Mutating a minibinder against the glycine cleavage system H protein

The target is a bacterial glycine cleavage system H protein, the lipoyl-bearing carrier in glycine breakdown.

Target sequence: MSNPNLKFARTHEWVLSEGETAKVGISDFAVKELTDLVFMQLPGVGSEMKVGEVFGEVESVKAVSDLYGPVSGTVAAVNSELPGNLQWLSDDPFGKGWIAEIKLADRKELEALMSQDEYVKFCESQAH

The binder has 71 residues and meets the target with two helices.

Starting sequence: SNHMTLPEIEARMRKLEGRMERLRKRHRELEAELAREGDSRRAGEIRAEMAEIERQLVIAQTEYDMLAALQ

Structure prediction before any mutation:
Amino acid sequence: MSNPNLKFARTHEWVLSEGETAKVGISDFAVKELTDLVFMQLPGVGSEMKVGEVFGEVESVKAVSDLYGPVSGTVAAVNSELPGNLQWLSDDPFGKGWIAEIKLADRKELEALMSQDEYVKFCESQAH
Amino acid sequence: SNHMTLPEIEARMRKLEGRMERLRKRHRELEAELAREGDSRRAGEIRAEMAEIERQLVIAQTEYDMLAALQ
């Protein structure tokens, strides 16, 4: 069952919106492709996230990948426990695996993101 | 053209040092896990991951050494 408040960027960040705020993370598809994670750089509380701009990074044994803002807003909180518990990105990607909570600057940006169903189809098209 | 400034070179070298440290830590963790692992399939997976870390350490060290030579 899809959650209409859960949206995805083509760069694999998810956004779970609630009113004027949203939580941001990375999808389990992205985490599976990275494999053994060893490091994450969180954004700073009070910093600005902007659509399409780097806000953090995640590192696996094989690669270092930038995290791109899926929407714009001010970072109100970060999951400070996440870098010490990177398994949460696999075990509970939409729950404990949250990276940042932001105060949305422009809710209309959510309309440019994919629904979960669209995202699943997008990922299937990339696997071939 | 290749125009890294000295501060950019230094910053990249610090990032590579951090990455190598994290990879070595992960390698030690896997080595300890391998020593305790009784299942042959799981042990093979651990050895494969350790081999990948070794490969990535060579890559990171090579770039680090090249940047160090620019200073």
């Amino acid at each position: 069952m899809s959650n209409p408040n859960l949206k995805f960027a083509r760069t694999h960040e998810w956004v779970l919106s609630e009113g004027e705020t949203a939580k941001v993370g990375i999808s389990d598809f992205a985490v599976k492709e990275l494999t053994d994670l060893v490091f994450m750089q969180l954004p700073g509380v009070g910093s600005e996230m902007k659509v399409g701009e780097v806000f953090g990074e995640v590192e696996s044994v094989k690669a270092v990948s930038d995290l791109y803002g899926p929407v714009s807003g001010t970072v109100a909180a970060v999951n400070s426990e996440l870098p010490g518990n990177l398994q949460w990105l696999s075990d509970d990607p939409f729950g404990k695996g949250w990276i940042a909570e932001i105060k949305l600057a422009d809710r209309k940006e959510l309309e440019a993101l994919m629904s979960q169903d669209e995202y699943v189809k997008f990922c299937e098209s990339q696997a071939h | 053209s290749n125009h890294m400034t000295l501060p950019e070179i230094e910053a990249r070298m610090r990032k590579l040092e951090g990455r190598m440290e994290r990879l070595r830590k992960r390698h030690r963790e896997l080595e300890a896990e391998l020593a305790r692992e009784g299942d042959s399939r799981r042990a093979g997976e651990i050895r494969a991951e350790m081999a990948e870390i070794e490969r990535q350490l060579v890559i990171a060290q090579t770039e680090y050494d090249m940047l160090a030579a620019l200073q």

The target's site comprises V38, F39, E57, E59, S60, A63 and V64 in strands, and D36, V61 and K62 in loops. All structures and outcomes here are computed rather than measured, so read every effect on binding as a prediction. Each round mutates the incumbent, the best design so far, and is judged against it. Mutated positions are always the binder's.

1. Q: In helix 2, I53 rests against target V61. What does I to V at position 53 do?

A: Predicted affinity is essentially unchanged, and the starting design remains the incumbent. V53 still meets target V61, though binder E49 stops packing against target D36. The extra carbon of isoleucine appears dispensable.

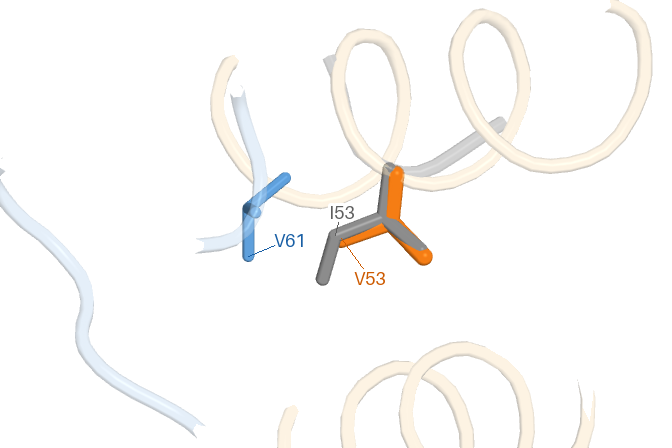
I to V at position 53 beside target V61, with the old side chain gray, the new one orange and target residues blue. Here and below, any dashes link polar atoms that lie close in one sampled model; only those that persist from model to model count as bonds in the text.

2. Q: In helix 1, K15 forms a salt bridge with target E57. Binder R19 forms one with target E59, lies against E59 and V64, and hydrogen-bonds to the target backbone at S60 and V61. What follows from K to Q at position 15 with R to E at position 19?

A: Predicted affinity falls sharply, and no reliable bound arrangement emerges. Removing positive charges and adding a carboxylate near the target's glutamates probably turns attraction into repulsion, though the mutations' shares cannot be separated.

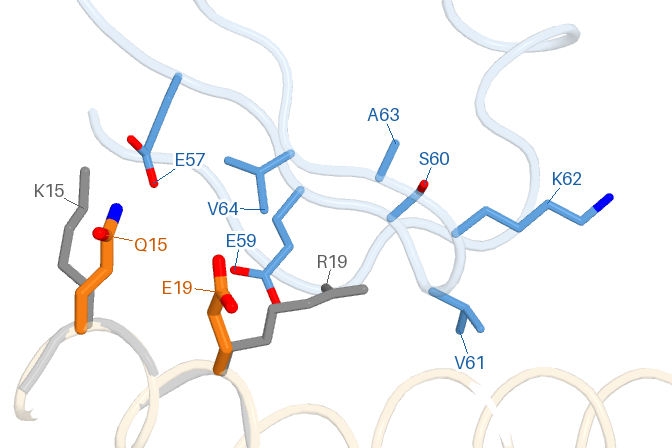
R to E at position 19 and K to Q at 15, overlaid on the incumbent's pose, with target E57 and E59 through V64.

3. Q: E49 in helix 2 lies against target D36, which is also negatively charged. How does E to K at position 49 fare?

A: It is predicted to improve binding, and K49 is carried forward. The lysine only grazes target D36, so the gain likely comes from relieving repulsion more than from any new contact.

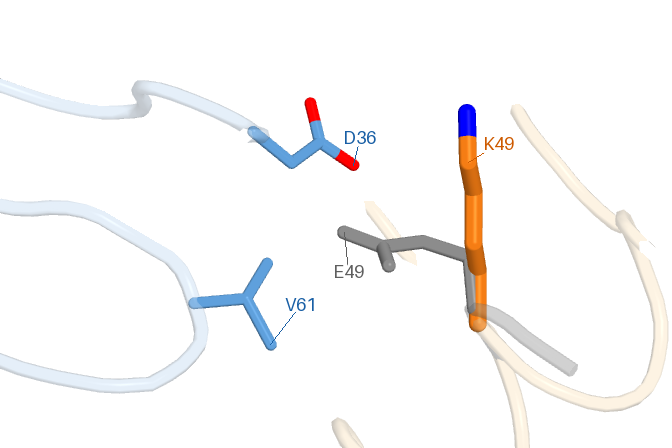
E to K at position 49, with target D36 and V61.

4. Q: R26 in helix 1 touches target D36 and V38, pairing its charge with D36. E52 in helix 2 touches target V61 and K62. What about R to M at position 26 with E to V at position 52?

A: The pair is predicted to impair binding. M26 contacts target V38 and V61, while V52 keeps only target K62. Binder K49 gains a salt bridge to target D36, and binder Q56 loses target V61. The new bridge apparently does not make up for what is lost.

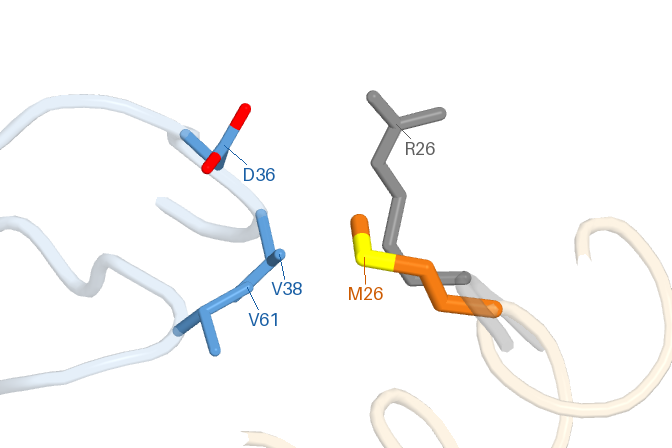
R to M at position 26, with target D36, V38 and V61.

5. Q: Consider H to R at position 27 in helix 1, E to A at position 37 in the loop, and M to L at position 50 and R to K at position 55 in helix 2. None of the old residues touches the target steadily. What happens?

A: Predicted affinity rises, and all four mutations join the incumbent. The new residues make no lasting target contact either, so contacts do not explain the gain. A more positive net charge might suit this acidic target.

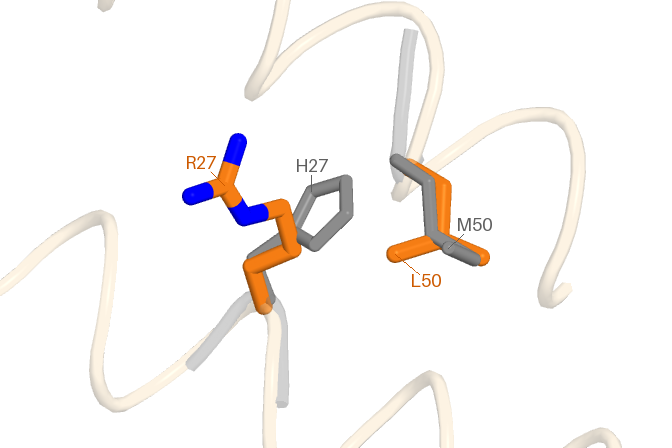
H to R at position 27 and M to L at 50, with no target residue near enough to draw.

6. Q: Binder P7 and E29 in helix 1 and A37 in the loop lack steady target contacts, while K49 grazes target D36. What comes of P to A at position 7, E to Q at 29, A to E at 37 and K to E at 49?

A: Predicted affinity falls. E49 presses against target D36 and V61, bringing like charges together again. That repulsion is a plausible cause, consistent with round 3, although the other mutations may contribute.

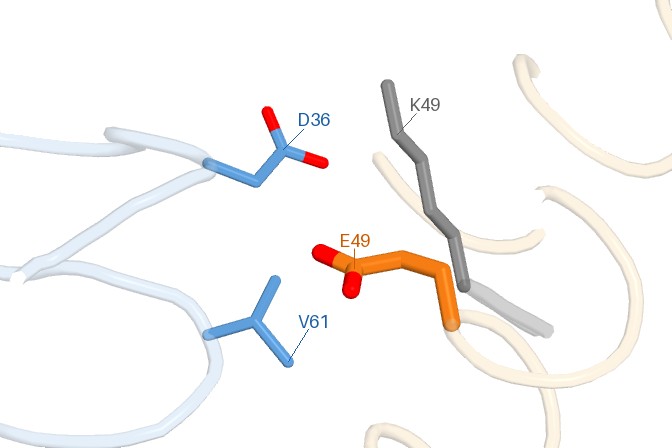
K to E at position 49, with target D36 and V61.

7. Q: R22 in helix 1 lies on target F39 and, like binder R19, forms a salt bridge with target E59. Binder K49 grazes target D36, and binder E52 meets target V61 and K62. What about R to Y at position 19, R to K at 22, K to E at 49 and E to D at 52?

A: The set is predicted to impair binding severely, leaving the binder's placement uncertain. Losing both arginines at target E59 while restoring an acid near target D36 may be responsible.

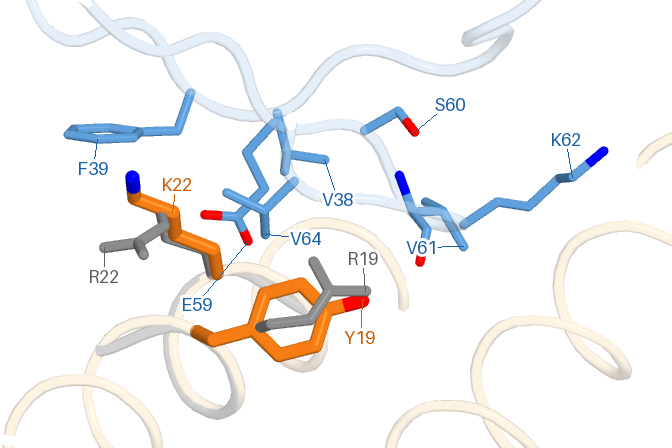
R to Y at position 19 and R to K at 22, overlaid on the incumbent's pose, with target residues including F39, E59 and V64.

8. Q: What does R to K at position 22 do alone, where the arginine meets target F39 and E59?

A: Predicted affinity falls steeply. K22 keeps the F39 contact and the E59 salt bridge and now packs against E59, while binder R19 loses its packing there. So modest a rearrangement hardly explains the size of the loss. Arginine's flat guanidinium may fit between an aromatic ring and a carboxylate better than lysine's amine.

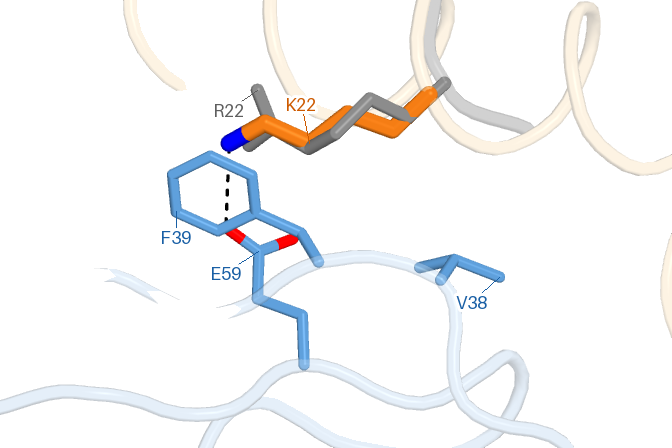
R to K at position 22, with target V38, F39 and E59.

9. Q: Binder R19 and R22 pair with target E59, while binder K49 grazes target D36 and I53 touches target V61. How do R to M at positions 19 and 22, K to Q at 49 and I to M at 53 fare?

A: They are predicted to impair binding greatly, and the complex cannot be modelled with confidence. Methionine is long but uncharged, so leaving target E59 without its partners is a likely cause.

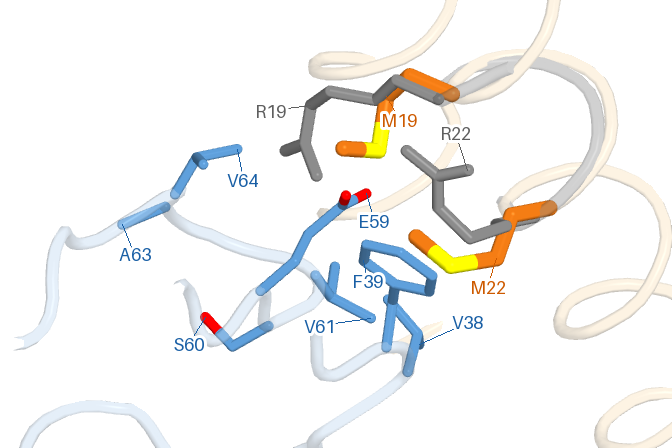
R to M at positions 19 and 22, overlaid on the incumbent's pose, with target residues including F39, E59 and V64.

10. Q: Q56 in helix 2 sits against target V61 and K62. What is the effect of Q to L at position 56?

A: Predicted affinity falls a long way, with no dependable pose to inspect. A branched, nonpolar side chain may fit poorly beside the polar backbone of this target loop.

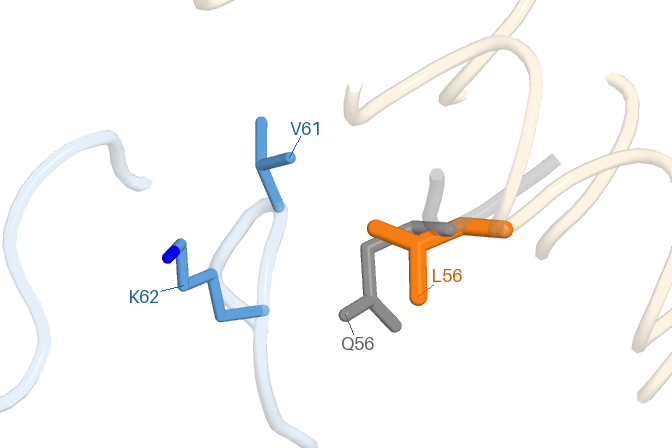
Q to L at position 56, with target V61 and K62.

11. Q: Binder R22 touches both the ring of target F39 and the charge of target E59. What does R to W at position 22 bring?

A: It is predicted to impair binding heavily, and the binder finds no convincing placement. Tryptophan could in principle pack against a ring, but it is bulky and cannot form the salt bridge, either of which may matter.

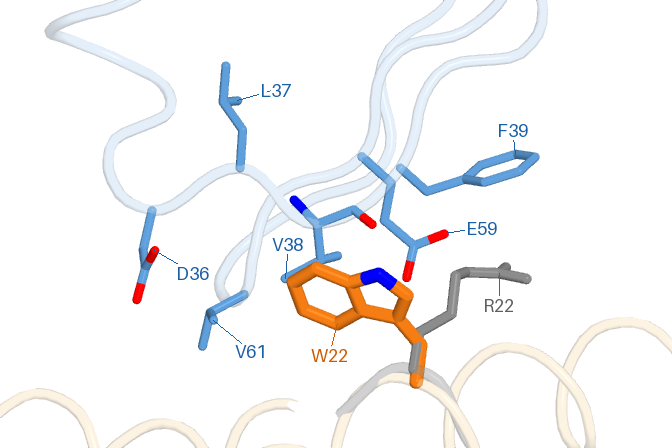
R to W at position 22, overlaid on the incumbent's pose, with target residues including V38, F39 and E59.

12. Q: Binder R19 engages target E59, V64 and the backbone of S60 and V61. How does R to H at position 19 compare?

A: Predicted affinity falls. H19 touches target E59 and hydrogen-bonds to it, but the salt bridge, backbone bonds and V64 contact are gone. Histidine seems too short to cover the same ground.

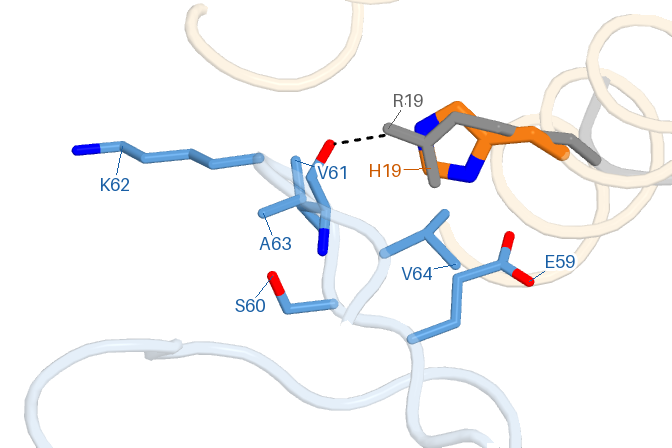
R to H at position 19, with target E59 through V64.

13. Q: With binder R19 on target E59, V64 and the nearby backbone, and binder E52 on target V61 and K62, what follows from R to L at position 19 and E to Q at position 52?

A: Predicted affinity falls sharply. L19 packs against target E59 and V64 without polar bonds, and Q52 keeps only target K62. Binder L23 and Q56 lose target V61, while binder K49 gains it, along with a salt bridge to target D36. Packing alone seems a poor substitute for arginine's bonds.

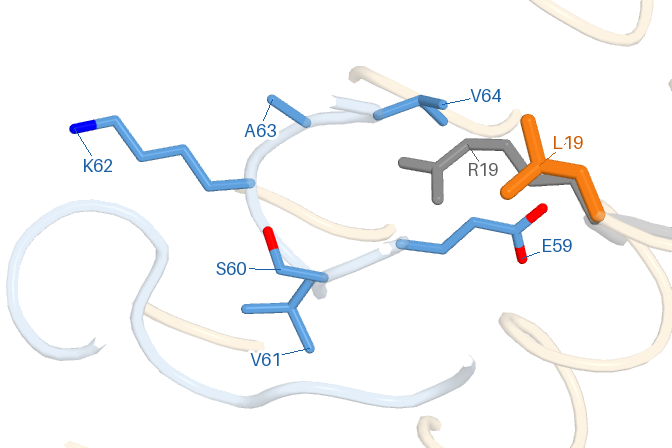
R to L at position 19, with target E59 through V64.

14. Q: What about R to M at position 19 alone, replacing the side chain that spans target E59, S60, V61 and V64?

A: This mutation is predicted to impair binding severely and yields no trustworthy pose. Methionine fares worse than histidine, suggesting that polar bonding matters more here than a long, flexible chain.

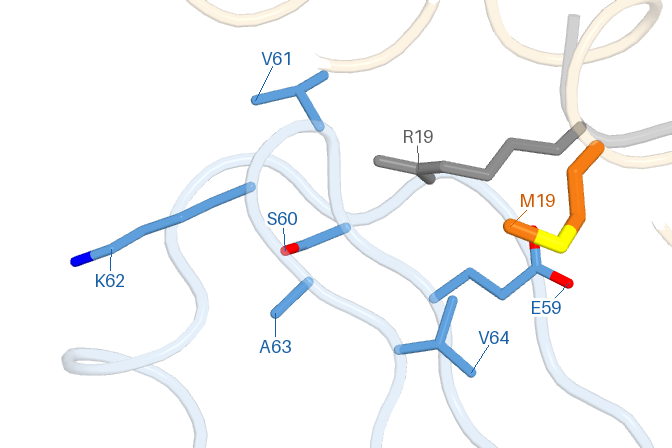
R to M at position 19, with target E59 through V64.

15. Q: Binder R19 and R26 pair with target E59 and D36 respectively, and binder E52 and Q56 touch target V61 and K62. What results from R to N at position 19, R to K at 26, E to D at 52 and Q to L at 56?

A: Predicted affinity falls steeply, and the bound geometry is unresolved. L56 is damaging alone in round 10, and asparagine probably lacks the reach needed at 19. Little can be inferred about K26 or D52.

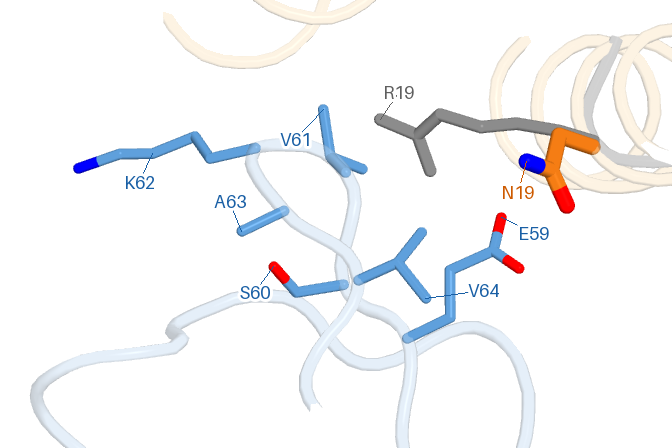
R to N at position 19, overlaid on the incumbent's pose, with target E59 through V64.

16. Q: L23 in helix 1 rests on target V61, whose backbone accepts a hydrogen bond from binder R19. What do R to L at position 19 and L to F at position 23 do?

A: Together they are predicted to impair binding greatly, with no reliable complex. Losing R19 could be sufficient, so the effect of F23 remains unknown.

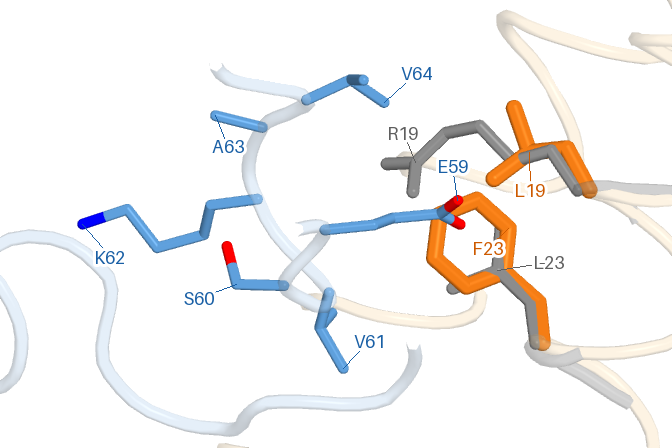
R to L at position 19 and L to F at 23, overlaid on the incumbent's pose, with target E59 through V64.

17. Q: Binder L23 and Q56 both touch target V61, and Q56 also reaches target K62. How does L to F at position 23 with Q to W at position 56 fare?

A: Predicted affinity falls sharply, and the binder cannot be placed with assurance. The larger rings may crowd target V61, though neither mutation is tested alone.

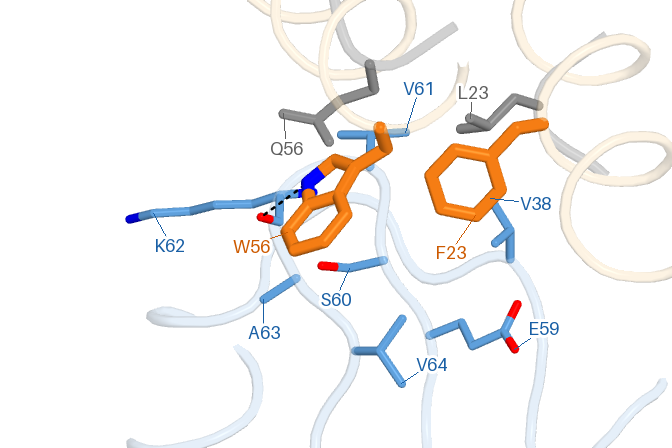
Q to W at position 56 and L to F at 23, with target V38 and E59 through V64.

18. Q: Binder R22 meets target F39 and E59, and binder R26 meets target D36 and V38. Binder K49 and, in helix 1, L30 just brush target D36. What about R to Y at position 22, R to M at 26, L to I at 30 and K to Y at 49?

A: The combination is predicted to impair binding heavily and gives no credible pose. It removes positive charges facing the target's acids, and the loss of R22 may be enough by itself.

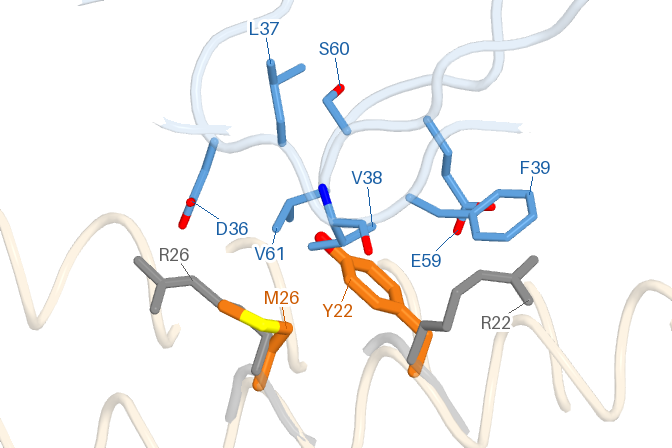
R to Y at position 22 and R to M at 26, overlaid on the incumbent's pose, with target residues including D36, V38, F39 and E59.

19. Q: Binder I53 touches target V61, and binder Q56 touches target V61 and K62. What comes of I to V at position 53 with Q to N at position 56?

A: Predicted affinity rises, and both mutations are kept. V53 and N56 each pack against target V61, and N56 gives up target K62 while gaining a hydrogen bond to the V61 backbone. Since V53 alone is neutral in round 1, albeit in an earlier design, the shorter amide's new bond is the likelier source of the gain.

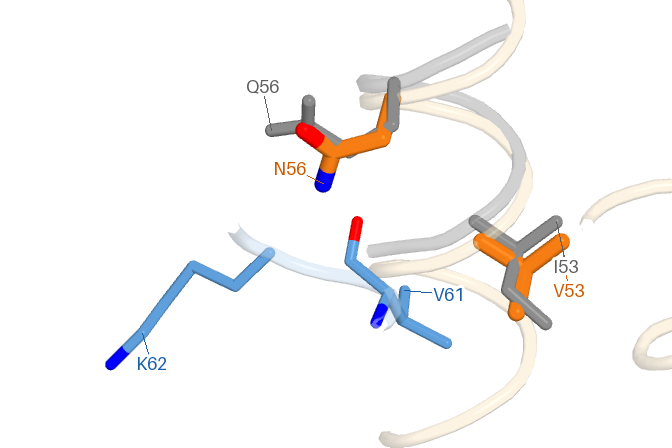
Q to N at position 56 and I to V at 53, with target V61 and K62.

The design from round 19 is the best overall. It carries R27, A37, K49, L50, V53, K55 and N56, its interface is modelled with confidence, and its predicted binding is far better than the starting design's.

Final sequence: SNHMTLPEIEARMRKLEGRMERLRKRRRELEAELARAGDSRRAGEIRAKLAEVEKNLVIAQTEYDMLAALQ

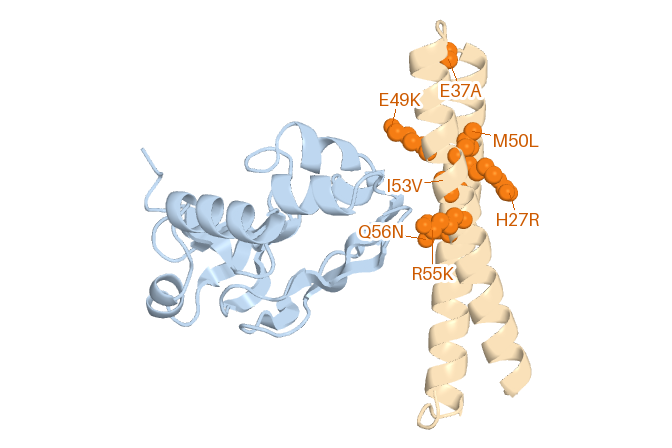
The final complex, with the target pale blue, the binder pale orange and side chains that differ from the start as orange spheres.

The predictions favor a positively charged face on helix 1, with binder K15 at target E57, R19 and R22 at target E59, and R26 at target D36 and V38. The evidence is strongest for arginine at 19, which also bonds to the target backbone, and at 22, which also lies on target F39 and where even lysine is costly. Positions 15 and 26 change only alongside others, so their needs are less certain.

Around target V61, the predictions favor side chains of modest size: binder L23 and E52, valine or isoleucine at 53, and asparagine at 56 to bond with the backbone. Near target D36, they prefer lysine to glutamate at binder position 49. They argue against replacing R19 or R22, placing leucine at 56, or putting large aromatic rings at 23 and 56 together.